Researcher: The site on this bacterial ArsR/SmtB family metalloregulator, a transcription factor, includes the methionine at the very start of the chain.

The target is: MENVLKLMKALSDETKLRIMFLLLEEELCVCELESVLGMEQSRISHALRVLRESGLISERRQAKWMFYKAADLPLALKAYLTEEAETDPRSKGDRIAASELLSSDKPRSKRCPLRDKD

The starting minibinder is: SELEELEQEIEELEEQMRQYEREFQEFIRAWQRRYGRRAAGFLRELRRQFRREKRADQRKLRALRRRARAAQ

Modelled complex:
Amino acid sequence: MENVLKLMKALSDETKLRIMFLLLEEELCVCELESVLGMEQSRISHALRVLRESGLISERRQAKWMFYKAADLPLALKAYLTEEAETDPRSKGDRIAASELLSSDKPRSKRCPLRDKD
Amino acid sequence: SELEELEQEIEELEEQMRQYEREFQEFIRAWQRRYGRRAAGFLRELRRQFRREKRADQRKLRALRRRARAAQ
Repeated sequence: MENVLKLMKALSDETKLRIMFLLLEEELCVCELESVLGMEQSRISHALRVLRESGLISERRQAKWMFYKAADLPLALKAYLTEEAETDPRSKGDRIAASELLSSDKPRSKRCPLRDKD
Repeated sequence: SELEELEQEIEELEEQMRQYEREFQEFIRAWQRRYGRRAAGFLRELRRQFRREKRADQRKLRALRRRARAAQ
């Protein structure tokens, strides 16, 4: 009974939902999520850990960087989250900010402190 | 004593399972109200998973009760 409730609580948390909606569309690192959401890195890192442990996101290592994206979700869950992401006004704002960040002149490495630790 | 510890653990698990059932039903009700039929497939999947986990917790509870009887 506990694992389903963890999933339900994660999807009821505003911060985790905003992260989830971004990761449905983009593969992002912690610093990019921090930049888009305007939250402390520790808060973002904790949310990512809970989402990963809930099976909602997956991680990929590329050199010294960790990137996150939505996991391979059950079809009904993915359809639901996709529709919510497209209709939630906050998600629209977050996705615009992410699009602007990723299309910036600045190299992605300057936006992610984890890459600077080479 | 072992019996008293097992009886306490049984009572705590029973109460925890009742609380989880209430929280789950509250969540399902809120999501049905907000999203209606669009959430139907998602909620069906959640109910299936919740029943599976509930059966696992019921097996744990039966094992504790068996140990308590043996400790009498």

How do they meet?

Modeller: All structures and outcomes here are computed, so they are plausible but unconfirmed by measurement. Two binder helices cover the target's N-terminal stretch, M1 to S12, and a patch from P74 to E84. Binder E53 hydrogen-bonds to the target backbone from M1 through V4, while aromatic side chains lie against both regions.

Researcher: What does F27T+Q49L in the binder do?

Modeller: Predicted affinity holds about level, so the starting design remains the incumbent, our best so far. T27 keeps the contact with target M8, while L49 only grazes target V4. Binder W31 trades target Y80 for M8 and a hydrogen bond to S12, perhaps compensating.

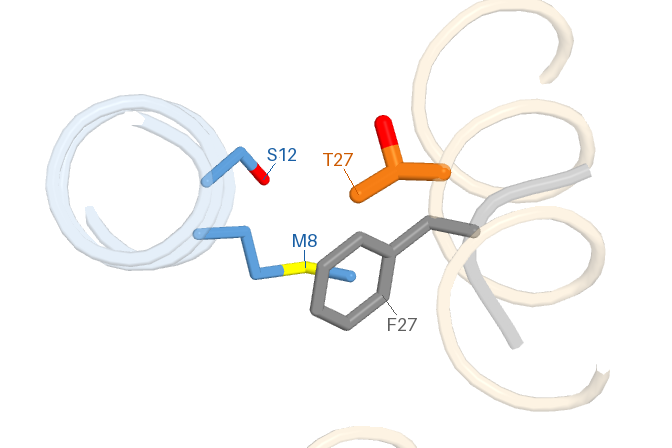
F27T beside target M8 and S12, with the old side chain gray, the new one orange and target residues blue. Only one of the repeated predictions is pictured each time, with dashes for its possible hydrogen bonds; a bond that most other predictions lack is treated as absent in the text.

Researcher: And E23I+F50W?

Modeller: That is predicted to weaken binding. I23 touches target L5 but gives up a salt bridge to target K9. W50 keeps target M1 and V4 and adds L5, so extra hydrophobic contact apparently isn't enough.

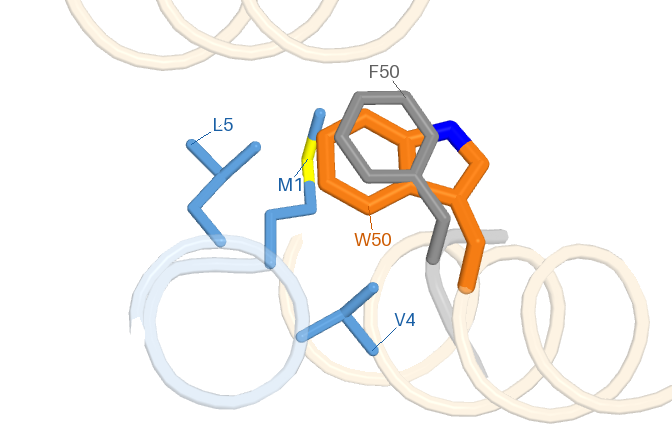
F50W with target M1, V4 and L5.

Researcher: What about E23D+Y35L?

Modeller: Predicted affinity falls. The shorter D23 loses the salt bridge to target K9, and L35 still touches target Y80 but loses the hydrogen bond to it and the contact with target E84. Either mutation could be responsible.

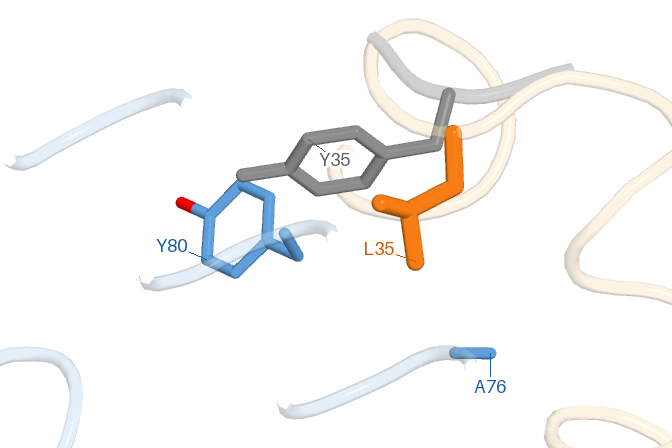
Y35L with target A76 and Y80, the old binder overlaid on the new pose.

Researcher: Y20M+F50M?

Modeller: This candidate is expected to be a much weaker binder, with no reliable placement. The original rings, one on each helix, together cover target M1, E2, V4 and L5. Flexible methionines may support that segment less well.

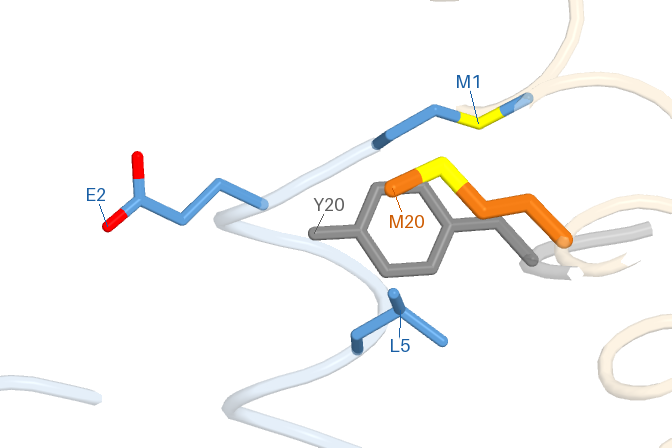
Y20M with target M1, E2 and L5.

Researcher: How does F24W+R38I fare?

Modeller: Predicted affinity falls sharply, and the pose is uncertain. Tryptophan may crowd target V4 and M8, where F24 sits, and isoleucine cannot reproduce R38's salt bridge to target E83.

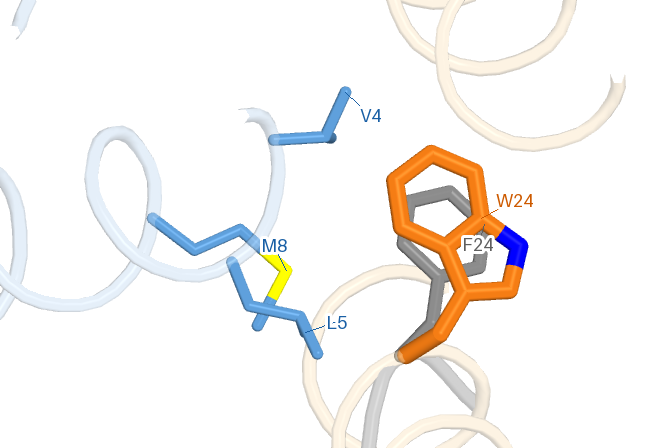
F24W with target V4, L5 and M8.

Researcher: Y20E+W31L?

Modeller: The pair is expected to hurt badly, leaving no dependable structure. Y20 lies against target M1, E2 and L5, and W31 spans target L11 and Y80. Removing both rings plausibly loosens both parts of the interface.

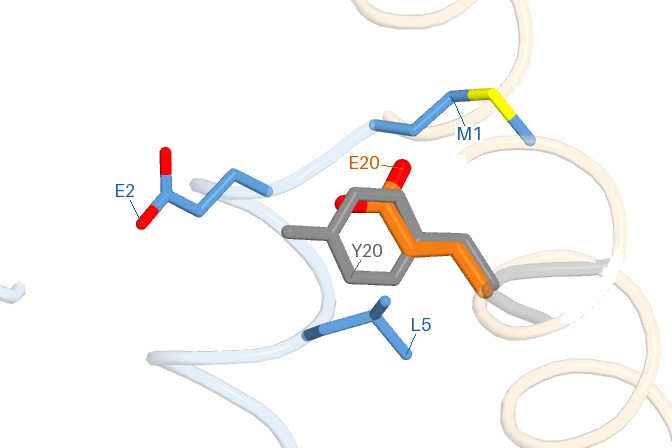
Y20E overlaid on the incumbent's pose, with target M1, E2 and L5.

Researcher: What happens with F27Y+D57Q?

Modeller: It is predicted to be harmless, though the incumbent stays. Y27 reaches beyond target M8 to L5 and K9. That may offset losses elsewhere: binder E23's salt bridge goes, as do the hydrogen bonds from binder positions 57 and 53 to target M1 and V4, respectively.

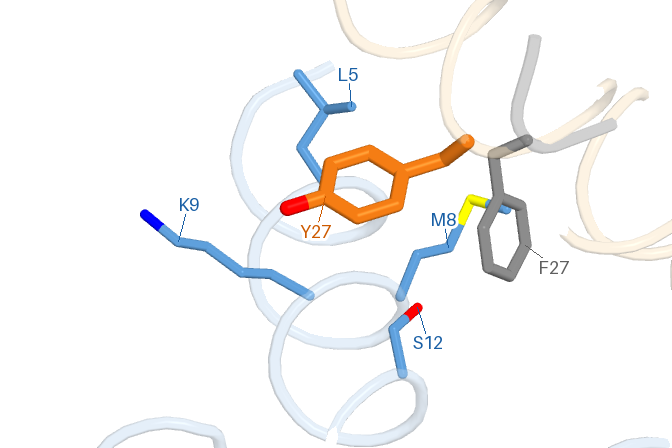
F27Y with target L5, M8, K9 and S12.

Researcher: And Y20N+F27L?

Modeller: Predicted affinity hardly moves, and neither mutation is kept. L27 still meets target M8, now joined by binder W31. N20 retains only target L5, and target M1 loses its hydrogen bonds to binder E53 and D57. The contacts don't readily explain this tolerance.

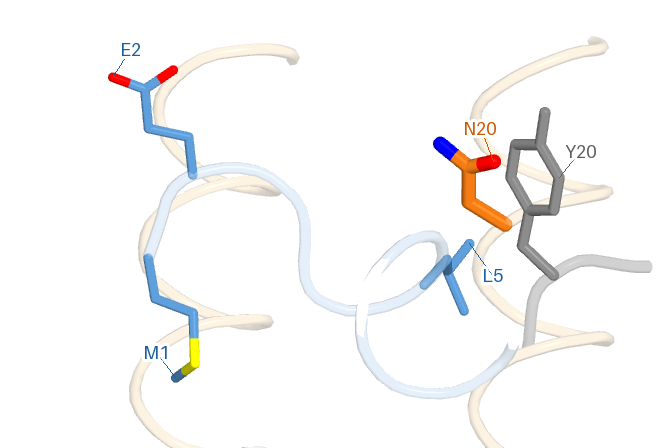
Y20N with target M1, E2 and L5.

Researcher: W31D+E53D?

Modeller: This is predicted to weaken binding greatly, and no trustworthy pose emerges. D31 puts a charge where tryptophan meets target L11 and Y80. D53 keeps its charge but may fall short of the exposed backbone amides that glutamate caps at the start of the target helix.

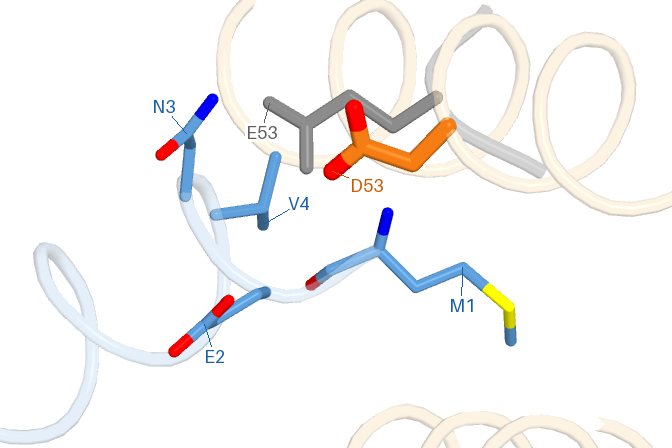
E53D overlaid on the incumbent's pose, with target M1 through V4.

Researcher: What about Q49L+E53I?

Modeller: A far weaker binder is expected, with its placement unresolved. Isoleucine's side chain cannot hydrogen-bond to the target's N-terminal backbone. Since Q49L, beside target V4, is tolerated alongside F27T, E53I is the likelier cause.

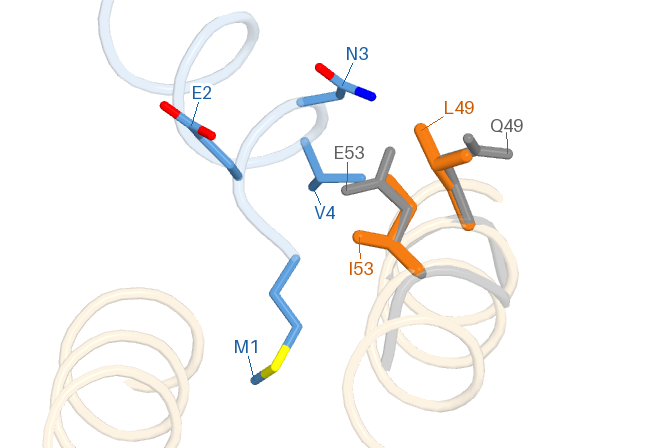
Q49L+E53I overlaid on the incumbent's pose, with target M1 through V4.

Researcher: M17W+F42I?

Modeller: That is predicted to be harmful. M17 touches target M1, and F42 rests on target A76, L77 and Y80. Bulkier tryptophan or branched isoleucine may fit poorly, but the new pose is too uncertain to tell.

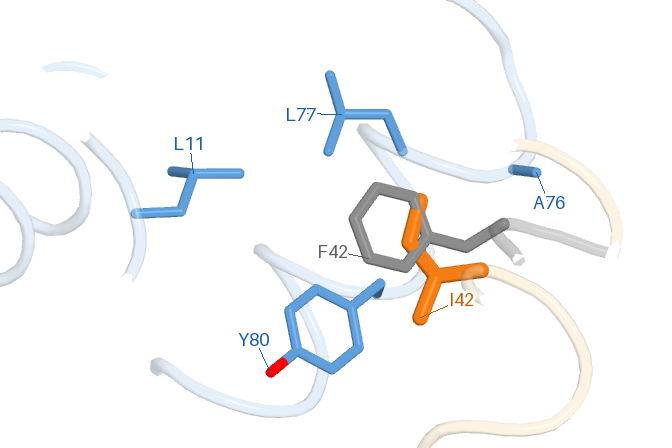
F42I with target L11, A76, L77 and Y80.

Researcher: How about F42Y+E53D?

Modeller: Predicted affinity drops steeply, without a credible arrangement of the chains. Y42 brings a hydroxyl to a largely nonpolar patch, and D53 again shortens the side chain capping the target helix. Both could contribute.

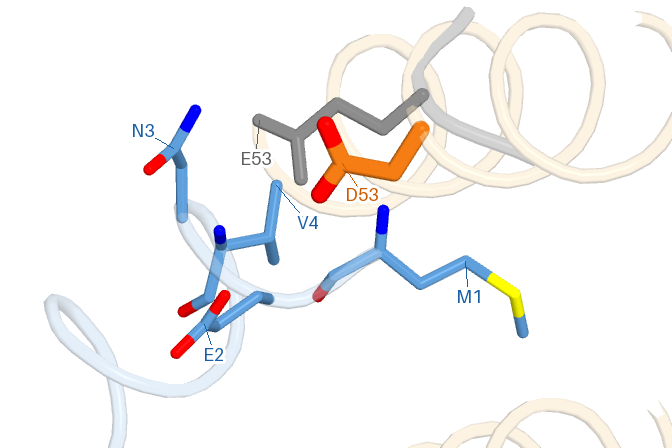
E53D overlaid on the incumbent's pose, beside target M1, E2, N3 and V4.

Researcher: E23W+G41Y?

Modeller: It is expected to hurt severely, and the new contacts are unclear. Tryptophan cannot form the salt bridge to target K9, and tyrosine may lack room where G41 just brushes target A76.

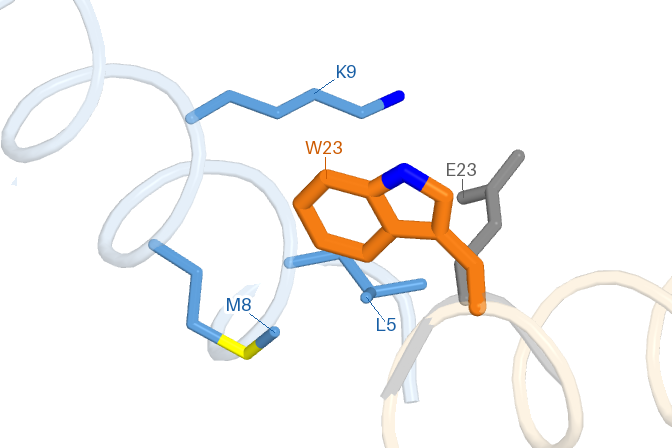
E23W overlaid on the incumbent's pose, with target L5, M8 and K9.

Researcher: And Q49G+E53Y?

Modeller: This candidate is expected to bind far more weakly, with no settled pose. Glycine removes the side chain touching target V4 and may destabilize the second helix. Tyrosine probably cannot replace E53's carboxylate against the target backbone.

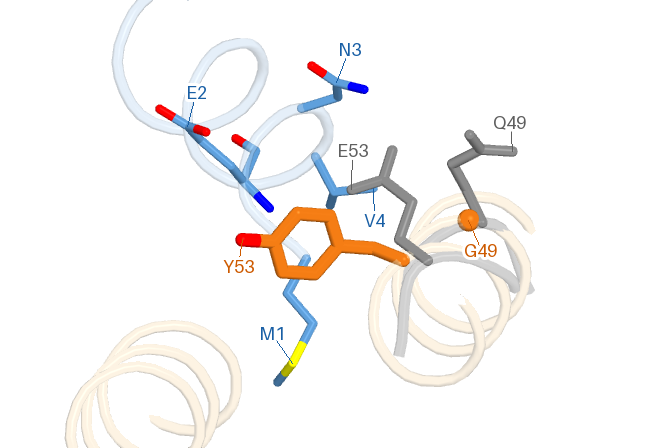
Q49G+E53Y overlaid on the incumbent's pose, with target M1 through V4.

Researcher: What about F27L+E45W?

Modeller: It is predicted to strengthen binding greatly and becomes the incumbent. E45, on the second helix, has no lasting target contact, whereas W45 lies against target L7, P74, A76 and L77. L27 keeps target M8, which binder W31 also gains, while binder Q49 leaves target V4. Covering the nonpolar patch with a broad ring probably explains the gain, though neither mutation appears alone.

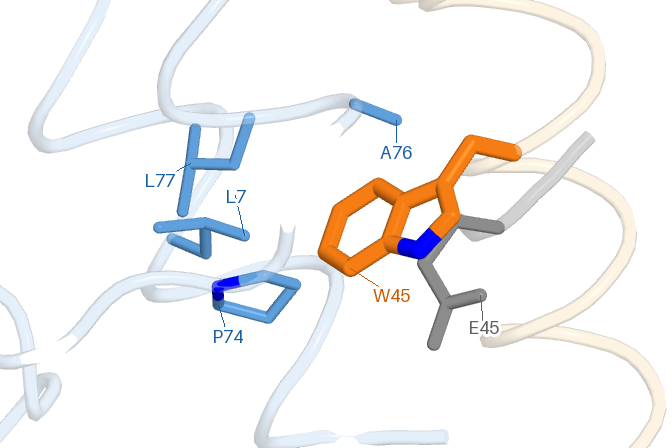
E45W with target L7, P74, A76 and L77.

Researcher: From there, Y35A+F42L?

Modeller: Predicted affinity rises, and both mutations carry forward. A35 gives up tyrosine's contact with target E84 and only skims target Y80, while L42 preserves contact with target L77 and Y80. Binder F50 gains target L5, and binder W45 loses target L77. Smaller side chains may let the helices settle better, but the contacts offer no clear explanation.

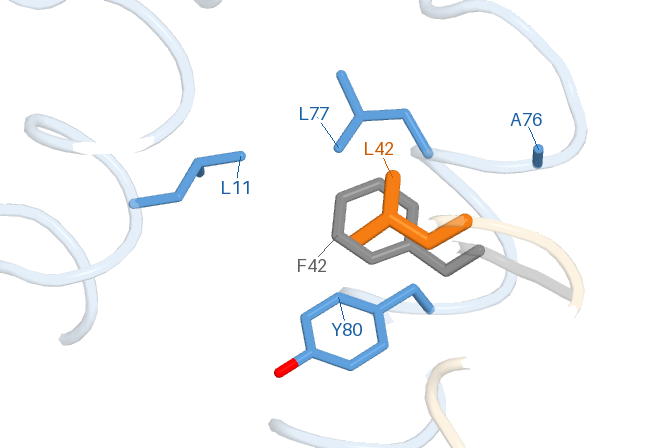
F42L with target L11, A76, L77 and Y80.

Researcher: Q8E+W45Y?

Modeller: Predicted binding is essentially unchanged, so the incumbent stands. Binder position 8 has no persistent target contact either way. Y45 loses target L7 but keeps P74 and A76, suggesting that another aromatic ring can serve here.

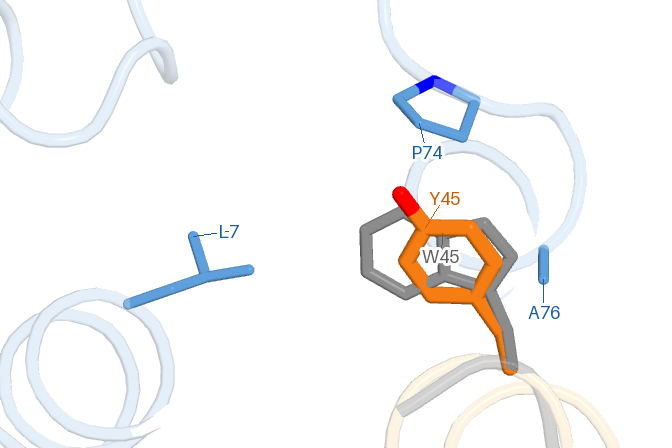
W45Y with target L7, P74 and A76.

Researcher: How does R34K+D57N fare?

Modeller: It is expected to hurt. K34 loses a faint contact with target S12, N57 touches target M1 without aspartate's hydrogen bond, and binder F50 comes away from target M1, V4 and L5. Earlier candidates tolerate losing that hydrogen bond, so F50's disengagement may matter more.

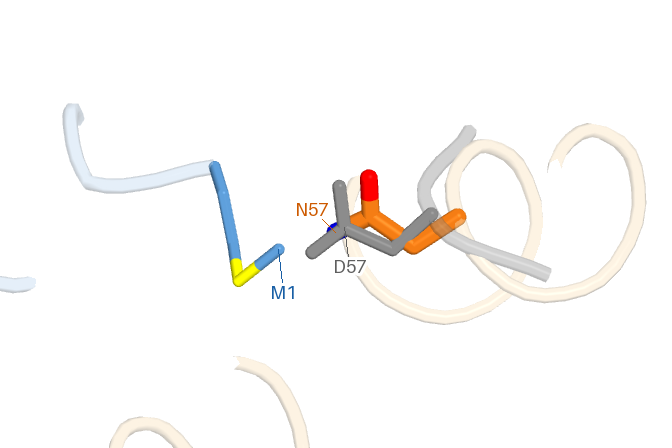
D57N with target M1.

Researcher: And E23Y+A35E?

Modeller: Predicted affinity falls a long way. Y23 still touches target L5 and K9 but forms no salt bridge, E35 meets target Y80 while sitting near the negative target E84, and binder F50 loses target L5. Lost attraction and added repulsion plausibly combine.

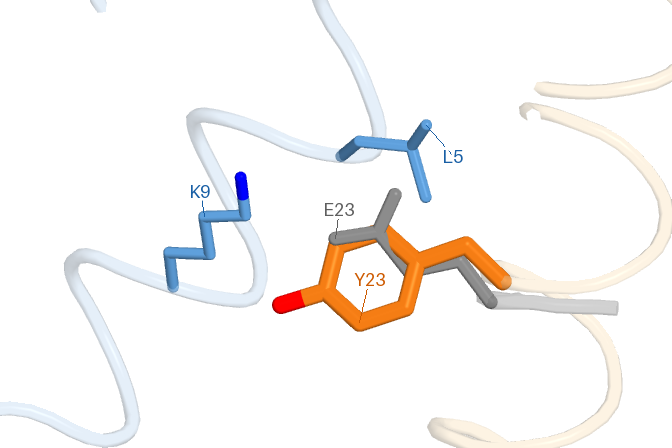
E23Y with target L5 and K9.

Researcher: Which design is best overall?

Modeller: The one carrying F27L+Y35A+F42L+E45W. It is expected to be a much stronger binder than the start, and its interface is modelled with confidence.

Its sequence is: SELEELEQEIEELEEQMRQYEREFQELIRAWQRRAGRRAAGLLRWLRRQFRREKRADQRKLRALRRRARAAQ

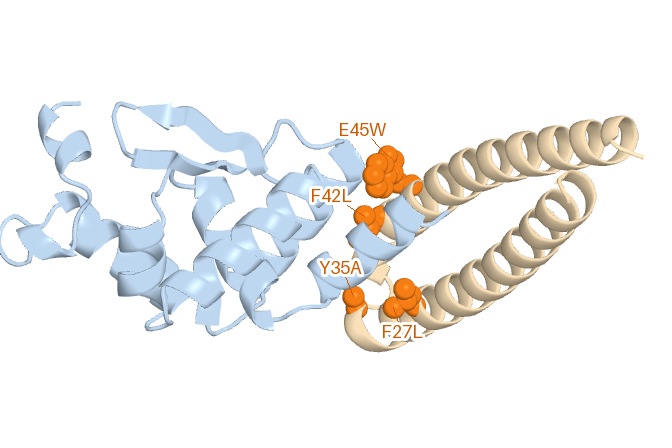
The final complex, with the target pale blue, the binder pale orange and side chains that differ from the start as orange spheres.

Researcher: What does this target want from a binder?

Modeller: The predictions favor glutamate at binder position 53, capping the target backbone from M1 through V4. Every candidate replacing it, even with aspartate, fares far worse, although mutations always come in pairs, so individual roles are inferred.

They also favor hydrophobic cover: binder F24 and F50 over target V4 and L5, binder W31 across target M8, L11 and Y80, and tryptophan or tyrosine at binder position 45 against target P74 and A76. Bulk isn't needed everywhere, since leucine suffices at binder positions 27 and 42, and alanine at 35.

At the edges, they favor complementary charges, with binder E23 near target K9 and binder R38 near target E83 and E84. They argue against an acid at binder position 35, against stripping the rings from binder positions 31 and 50, and above all against shortening or replacing the binder's E53.